Let us begin with a helical minibinder of 93 residues, modelled against a SnoaL-like domain-containing protein from Persephonella. The structures here were computed, and so was every change in binding; nothing was measured.

The target: MEDYYSFVKEWIISWNTREIEKIISHYSDEVEISSPMIKKVGFSENGLLKGKENVKNYWKSALKRFPDLYFELIDYTVGENCVTVFYISVADLLAMETLWFDSEGKIKKVNVCYRPI

The starting design: SIEKLLEELRKELEGRGVDEDLFGMILQIIKRLKKRGAKDSQIEEFLLEFLREVEEDDDPGERELKKKANELADEFREAYRGEFDLREAILNQ

Here is the predicted structure of the unmutated complex.
Amino acid sequence: MEDYYSFVKEWIISWNTREIEKIISHYSDEVEISSPMIKKVGFSENGLLKGKENVKNYWKSALKRFPDLYFELIDYTVGENCVTVFYISVADLLAMETLWFDSEGKIKKVNVCYRPI
Amino acid sequence: SIEKLLEELRKELEGRGVDEDLFGMILQIIKRLKKRGAKDSQIEEFLLEFLREVEEDDDPGERELKKKANELADEFREAYRGEFDLREAILNQ
Repeated sequence: MEDYYSFVKEWIISWNTREIEKIISHYSDEVEISSPMIKKVGFSENGLLKGKENVKNYWKSALKRFPDLYFELIDYTVGENCVTVFYISVADLLAMETLWFDSEGKIKKVNVCYRPI
Repeated sequence: SIEKLLEELRKELEGRGVDEDLFGMILQIIKRLKKRGAKDSQIEEFLLEFLREVEEDDDPGERELKKKANELADEFREAYRGEFDLREAILNQ
């Protein structure tokens, strides 16, 4: 059964309900995230974050910064052990976010690309 | 009117002690539906359906209401797909 649709829907809902523990539960302990927003808001100098605790702290800050957060799912595409989610993010940014999965189905790596809509 | 329904929703949420996060989320949803071409009557329908969820006697907590708002937004976006799609979002770059 193809469960990428269910995964993406649950991932979006976890953000829109602001459930930090549900959000982080999708991720491996050793997750690595690359995003220009991480650099822009000062959480790292190179836009990279490694490890569940650093990532969790970044997202707690984002949820506080955007109390009216609503991610609007547009679509998704599937690759080899990965999915790219197309959604409208905070601040009216179009996001294309690729989530790579480990052998246990947890997200081990993320890359996010943004542009204004 | 949309303004009257929004004021009613704000009062209901304040009466339940639900924080401003949910109301702000509803405003974002409405903004997105309008950009997809939803008419005022369709926005009113969304608000009326969501108000019904808020007024339910065994009312869900704030978390469940945010989940319901997300689900209802999905249903209304599907109804108003019209000419909006990923192609148009990209091409209007």

The binder sat on the target mainly through two helices. On helix 2, M25, Q28, I29 and R32 gathered around the target's Y70. R32 and R36 formed salt bridges with the target's E72, and K31 with its D92. Helix 4 lay along the target's stretch from K9 to E19, while near the binder's tail L86 rested against the target's F86.

Each variant was made from the best design so far, the parent sequence, and compared with it. Swaps always refer to binder residues.

## Variant 1: Q28N, K67R and I90L

With Q28N, K67R and I90L together, the binder was predicted to bind more tightly. On helix 2, the shorter N28 gave up packing against the target's D68 and Y70, but hydrogen-bonded to both the side chain and backbone of D68. On helix 4, R67 stayed against the target's I13 and added a salt bridge to E19. On helix 5, where I90 had only grazed the target, L90 packed against L94 and made a backbone hydrogen bond to R115.

The binder's R32 lost its salt bridge to the target's E72. No single swap could be credited from this comparison, and all three were carried forward.

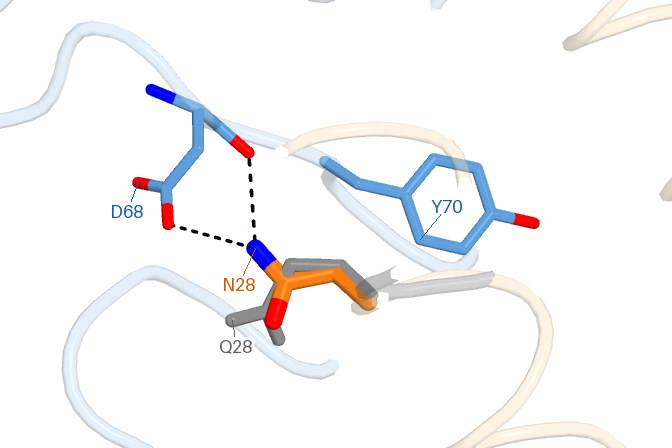
Q28N beside the target's D68 and Y70, with the old side chain gray, the new one orange and target residues blue. These views use one predicted model apiece and draw its polar contacts as dashes; some don't hold up in repeat predictions, and the text doesn't count them.

## Variant 2: D21S

D21S was inferior by the score and was dropped. On helix 2, aspartate had packed against the target's P67, whereas serine only brushed that loop. The binder's R67 gained a salt bridge to the target's E10, so the contacts gave no clear explanation.

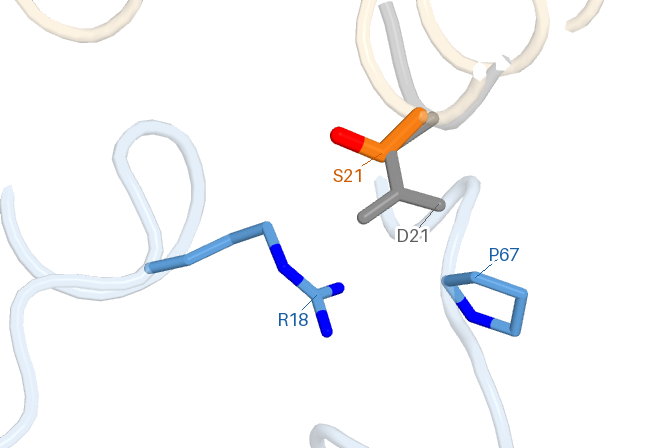
D21S with the target's R18 and P67.

## Variant 3: R63V

The calculation favored R63V, which joined the parent sequence. On helix 4, arginine had packed against the target's E19 and formed a salt bridge with it. Valine packed against both T17 and E19, and the binder's R32 regained its bridge to the target's E72. With the binder's R67 already paired with E19, a second positive charge may have been dispensable.

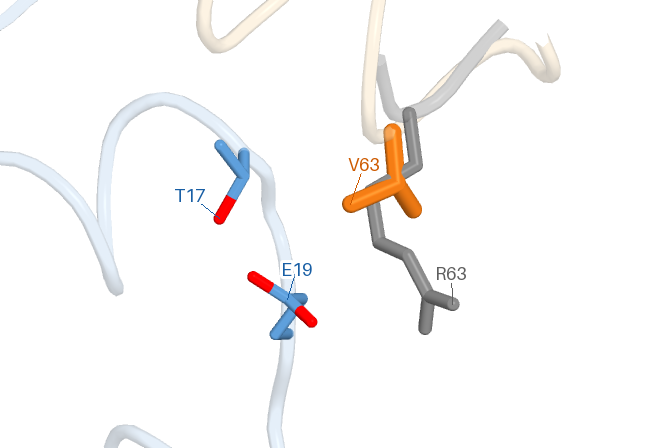
R63V with the target's T17 and E19.

## Variant 4: R32W

R32W was strongly disfavored by the calculation and was discarded. Consider what this helix 2 arginine had been doing: packing against the target's Y70, E72 and I88, hydrogen-bonding to the backbone of Y70 and S89, and pairing with the charge of E72. With tryptophan, the binder could not be placed reliably. A rigid, neutral ring presumably could not replace a flexible chain with a charged tip.

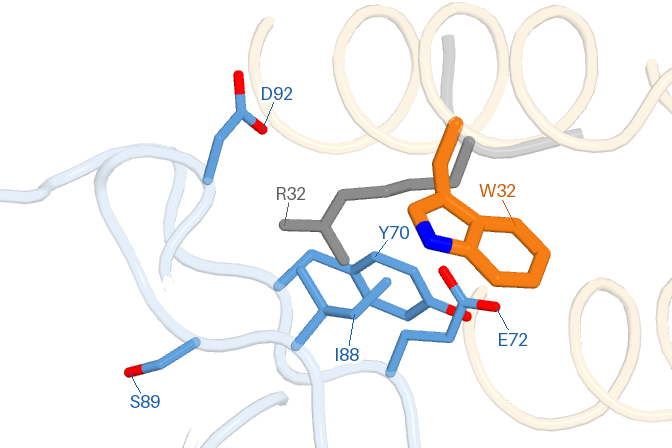
R32W, with the variant laid onto the earlier design's pose, beside the target's Y70, E72, I88, S89 and D92.

## Variant 5: R67K

Returning to lysine with R67K gave a binder predicted to bind more weakly, so arginine stayed. Both side chains packed against the target's I13 and lay near its like-charged K22, but only arginine bridged to E19. Its longer reach probably mattered, which suggests that K67R had contributed to the first variant's gain.

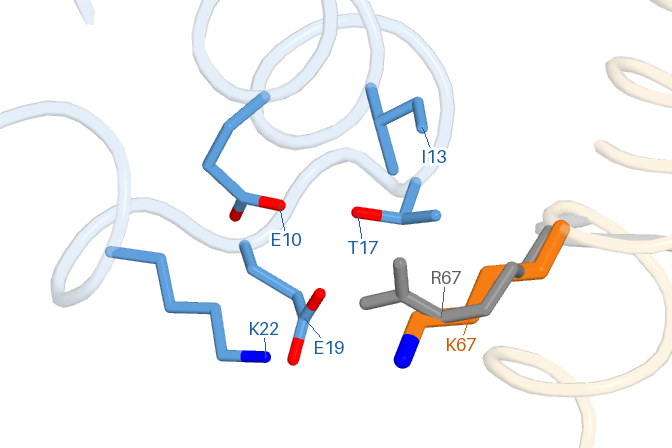
R67K among the target's E10, I13, T17, E19 and K22.

## Variant 6: D74Y, R77K and Q93W

The combination of D74Y, R77K and Q93W was inferior by the score and was set aside. On helix 4, Y74 traded a salt bridge with the target's K9 for a hydrogen bond to Y5. K77 still packed against the target's E72 and added a hydrogen bond to the backbone of L73. At the tail, glutamine had skimmed the target's R115 and P116, and tryptophan found no lasting contact. The lost charge pair was a plausible cost, though it was not tested alone.

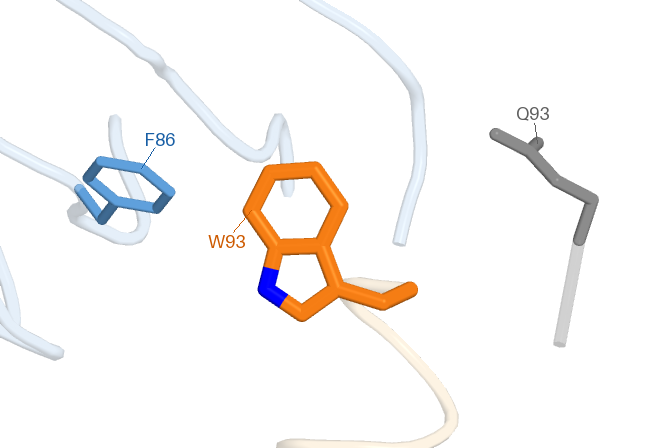
Q93W, with the old binder laid onto the new pose, and the target's F86.

## Variant 7: F84L

F84L left predicted binding about the same and was not adopted. In the loop before helix 5, phenylalanine had rested on the target's I74, while the smaller leucine made no consistent contact. That hydrophobic touch apparently contributed little.

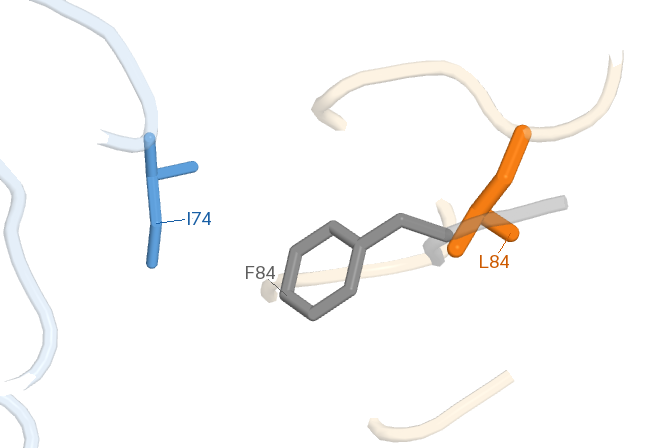
F84L with the target's I74.

## Variant 8: R32Y

With R32Y, the design was predicted to bind far more weakly, and the parent sequence stood. Arginine's network around the target's Y70, E72, I88 and S89 gave way to a complex with no dependable pose. Tyrosine can donate a hydrogen bond, but like tryptophan it likely lacked the charge and flexibility for this site.

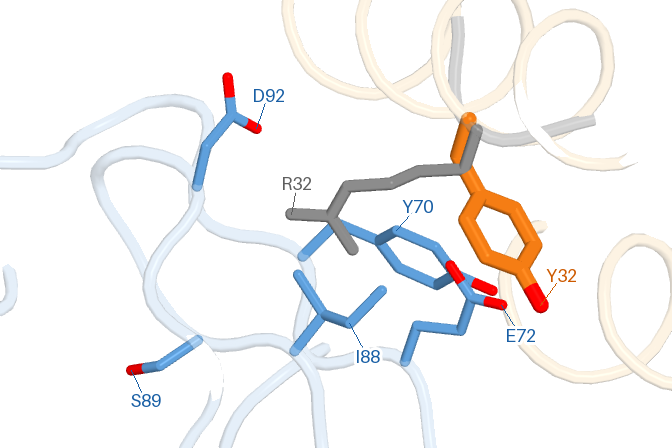
R32Y, with the variant laid onto the earlier design's pose, beside the target's Y70, E72, I88, S89 and D92.

## Variant 9: K66E, L90A and N92D

Together, K66E, L90A and N92D proved far inferior by the score, and none was kept. On helix 4, E66 preserved the packing against the target's T17 and R18 and turned a like-charge encounter with R18 into a salt bridge. But A90 lost leucine's packing on the target's L94 and M96, along with the backbone bond to R115. The binder's residue 92 went from grazing the target's R115 and I117 to no regular contact.

Losses at the tail may have outweighed the new charge pair, but the effects could not be separated.

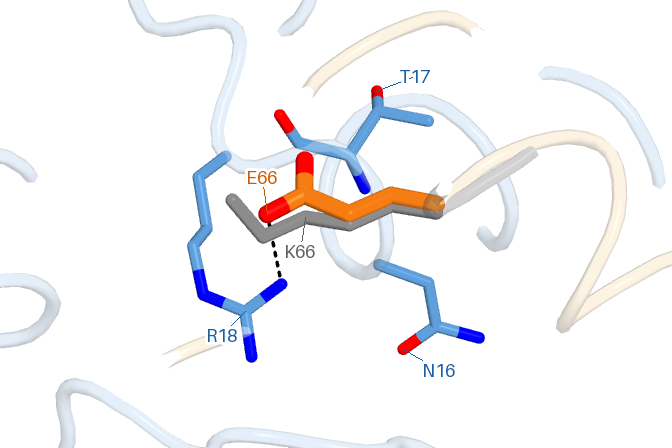
K66E with the target's N16, T17 and R18.

## Variant 10: M25L, F84Q and N92A

The calculation heavily disfavored M25L, F84Q and N92A as a set, and they were dropped. Methionine had spanned the target's N16 and Y70 from helix 2, whereas branched leucine reached only Y70. Q84 left the target's I74, and A92 lost a faint contact with the target.

Elsewhere, the binder's D21, N28 and V63 lost contacts with the target's P67, D68 and T17, respectively, despite new packing on Y70 and salt bridges to E10 and E72. Since losing the I74 contact had been tolerated before, M25L was a reasonable suspect, though unproven.

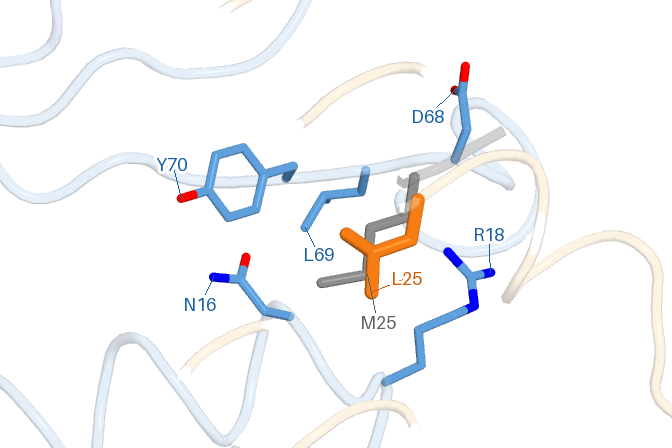
M25L among the target's N16, R18, D68, L69 and Y70.

## Variant 11: D21G

D21G was superior by the score and entered the parent sequence. Glycine gave up aspartate's packing on the target's P67, barely reaching P67 and D68, and the binder's L90 lost its backbone bond to the target's R115. The contacts did not explain the gain. Removing a negative charge near D68 could not be the whole story either, since serine had done that too and fared worse.

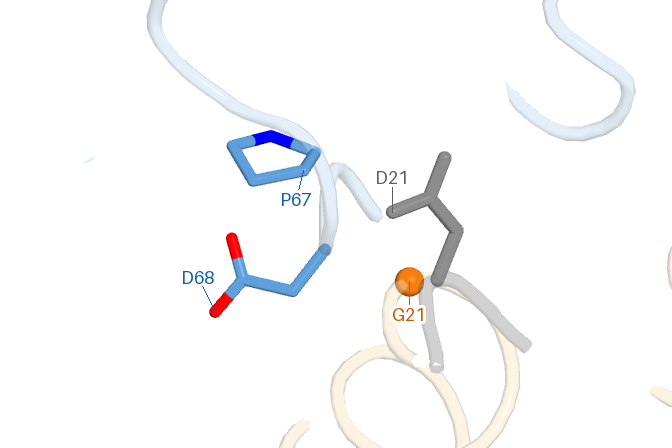
D21G with the target's P67 and D68.

## Variant 12: R32Y

On the new parent sequence, R32Y was again predicted to bind far more weakly and was rejected. Here arginine had packed against the target's Y70, E72 and I88 and bridged to E72, and tyrosine once more left the pose uncertain. Even without its earlier hydrogen bonds to the target's backbone, arginine seemed hard to replace.

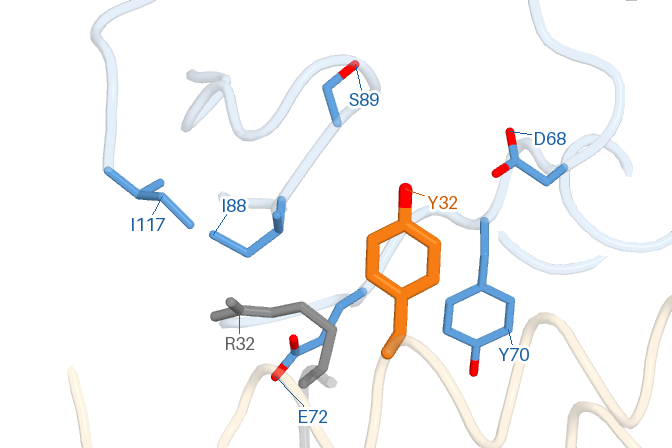
R32Y among the target's D68, Y70, E72, I88, S89 and I117.

## Variant 13: G24A

G24A was disfavored by the calculation, so glycine remained. The added methyl group on helix 2 turned a glancing contact with the target's D68 into packing. Meanwhile, the binder's N28 lost a hydrogen bond to D68, and its R32 stopped packing against the target's E72. Alanine usually suits a helix, but here it may have crowded its neighbors out of better contacts.

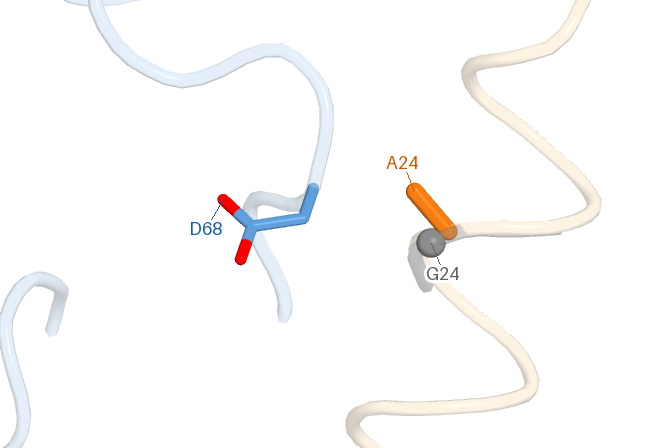
G24A with the target's D68.

## Variant 14: Q93D

Q93D made no appreciable difference to the score and was not retained. Neither glutamine nor aspartate held a steady contact with the target from this last position, so the new charge probably had little to act on.

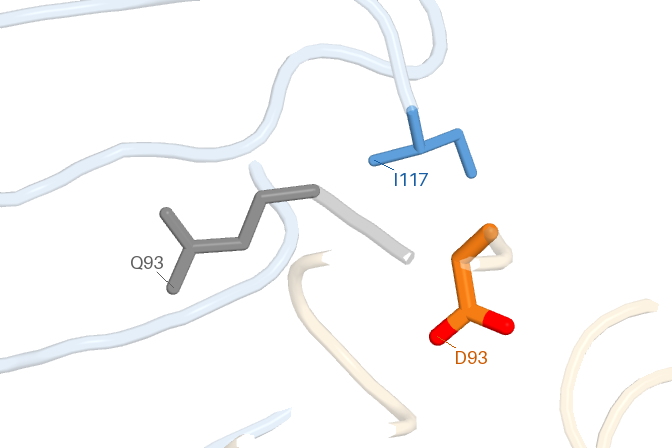
Q93D, with the old binder laid onto the new pose, and the target's I117.

## Variant 15: N28L, R32K and D74F

A binder carrying N28L, R32K and D74F was predicted to bind more weakly and went no further. L28 exchanged hydrogen bonds to the target's D68 for packing on Y70. K32 kept the packing on the target's Y70 and E72 and the salt bridge, but missed I88. F74 lost the bridge to the target's K9 and packed against K9, I12, I13 and L73.

The pose shifted, with packing gained at the target's I13 and L94 but lost at N16 and T17, and the binder's K31 parted from the target's D92. Taken together, the new hydrophobic contacts apparently did not repay what was lost.

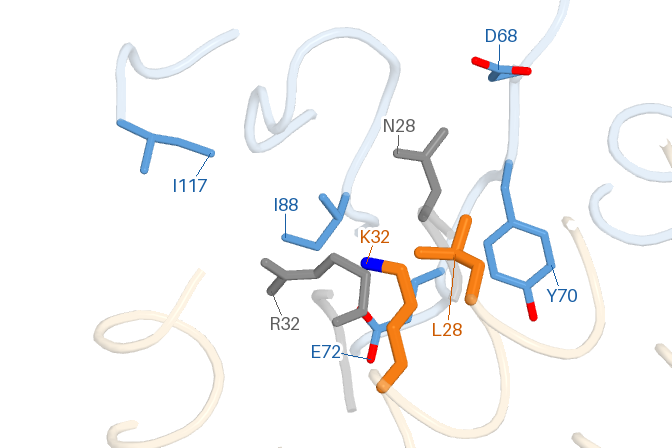
R32K and N28L among the target's D68, Y70, E72, I88 and I117.

## Variant 16: K66R

K66R was predicted to bind more tightly and was carried forward. Like lysine, arginine packed against the target's T17 and R18, despite sharing the charge of R18. It also hydrogen-bonded to the backbone of the target's P67, a likely benefit of its longer reach and broad, donor-rich tip. Elsewhere, the binder's L86 regained packing on the target's F86, while its V63 lost touch with the target's T17.

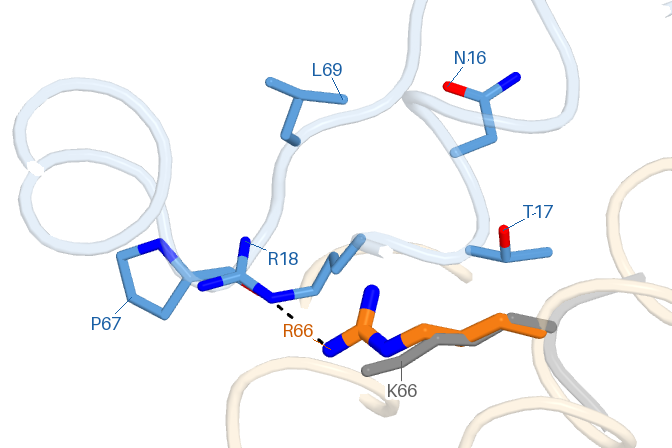
K66R among the target's N16, T17, R18, P67 and L69.

## Variant 17: D58P

The calculation was essentially indifferent to D58P, and the parent sequence was unchanged. This loop position had no persistent contact with the target as either residue, and the loop seemed to tolerate proline.

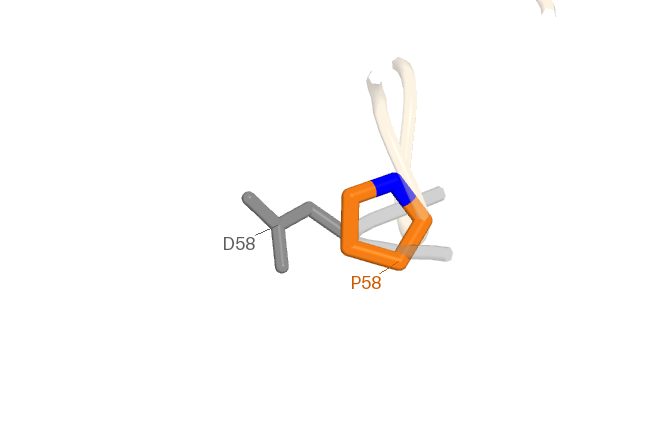
D58P, with no target residue close enough to be drawn.

## Variant 18: I29P, R36D and L91E

I29P, R36D and L91E together were far inferior by the score and were discarded. P29 still packed against the target's Y70, but proline lacks a backbone hydrogen-bond donor and may have distorted helix 2. D36 lost arginine's salt bridge to the target's E72, whose charge it now shared. Position 91 on helix 5 made no steady contact before or after.

The binder's M25 moved from the target's N16 to D68, while its V63 and R77 regained packing on the target's T17 and a bridge to E72, respectively. Either helix 2 swap could plausibly have done the damage.

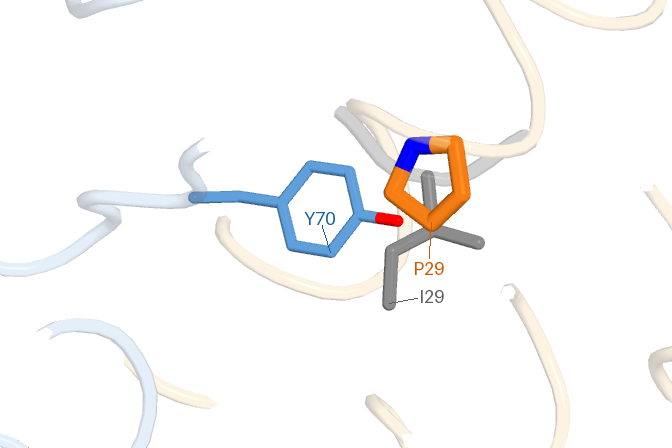
I29P with the target's Y70.

## What this target wants

The best design was variant 16, carrying D21G, Q28N, R63V, K66R, K67R and I90L. It was predicted to bind far more tightly than the start, with a confidently modelled interface.

The final sequence: SIEKLLEELRKELEGRGVDEGLFGMILNIIKRLKKRGAKDSQIEEFLLEFLREVEEDDDPGEVELRRKANELADEFREAYRGEFDLREALLNQ

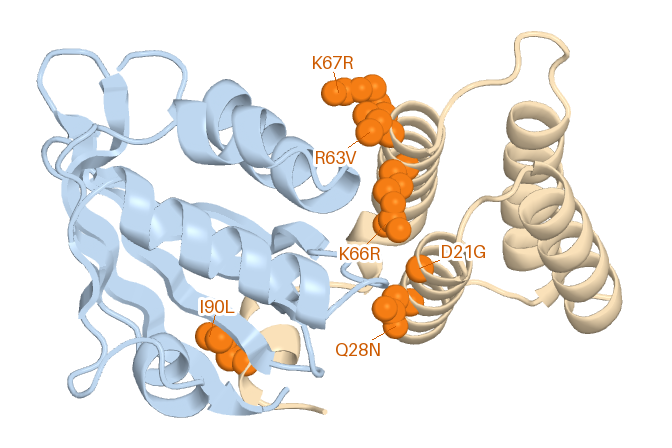
The whole final complex, with the target pale blue, the binder pale orange and side chains that differ from the start as orange spheres.

The predictions favored a helix 2 that surrounded the target's Y70 with M25, I29 and R32, and met its acidic E72 and D92 with R32, R36 and K31. Arginine at 32 was the clearest requirement. Beside the target's P67 and D68, they favored glycine at binder positions 21 and 24, with N28 supplying hydrogen bonds.

On helix 4, they favored compact valine at 63, arginine at 66 to reach the backbone of the target's P67, and arginine at 67 to pair with its E19. The best design also kept D74 against the target's K9, and L86 and L90 against its F86 and L94, though these were never tested singly. Binder positions 58, 84 and 93 tolerated the single swaps tried.

Above all, the predictions argued against tryptophan or tyrosine at 32, and also against serine at 21 and alanine at 24. With less certainty, because the swaps came in groups, they disfavored proline in helix 2, an acid at 36, leucine at 25, alanine at 90, and trading the polar contacts at 28 and 74 for hydrophobic bulk.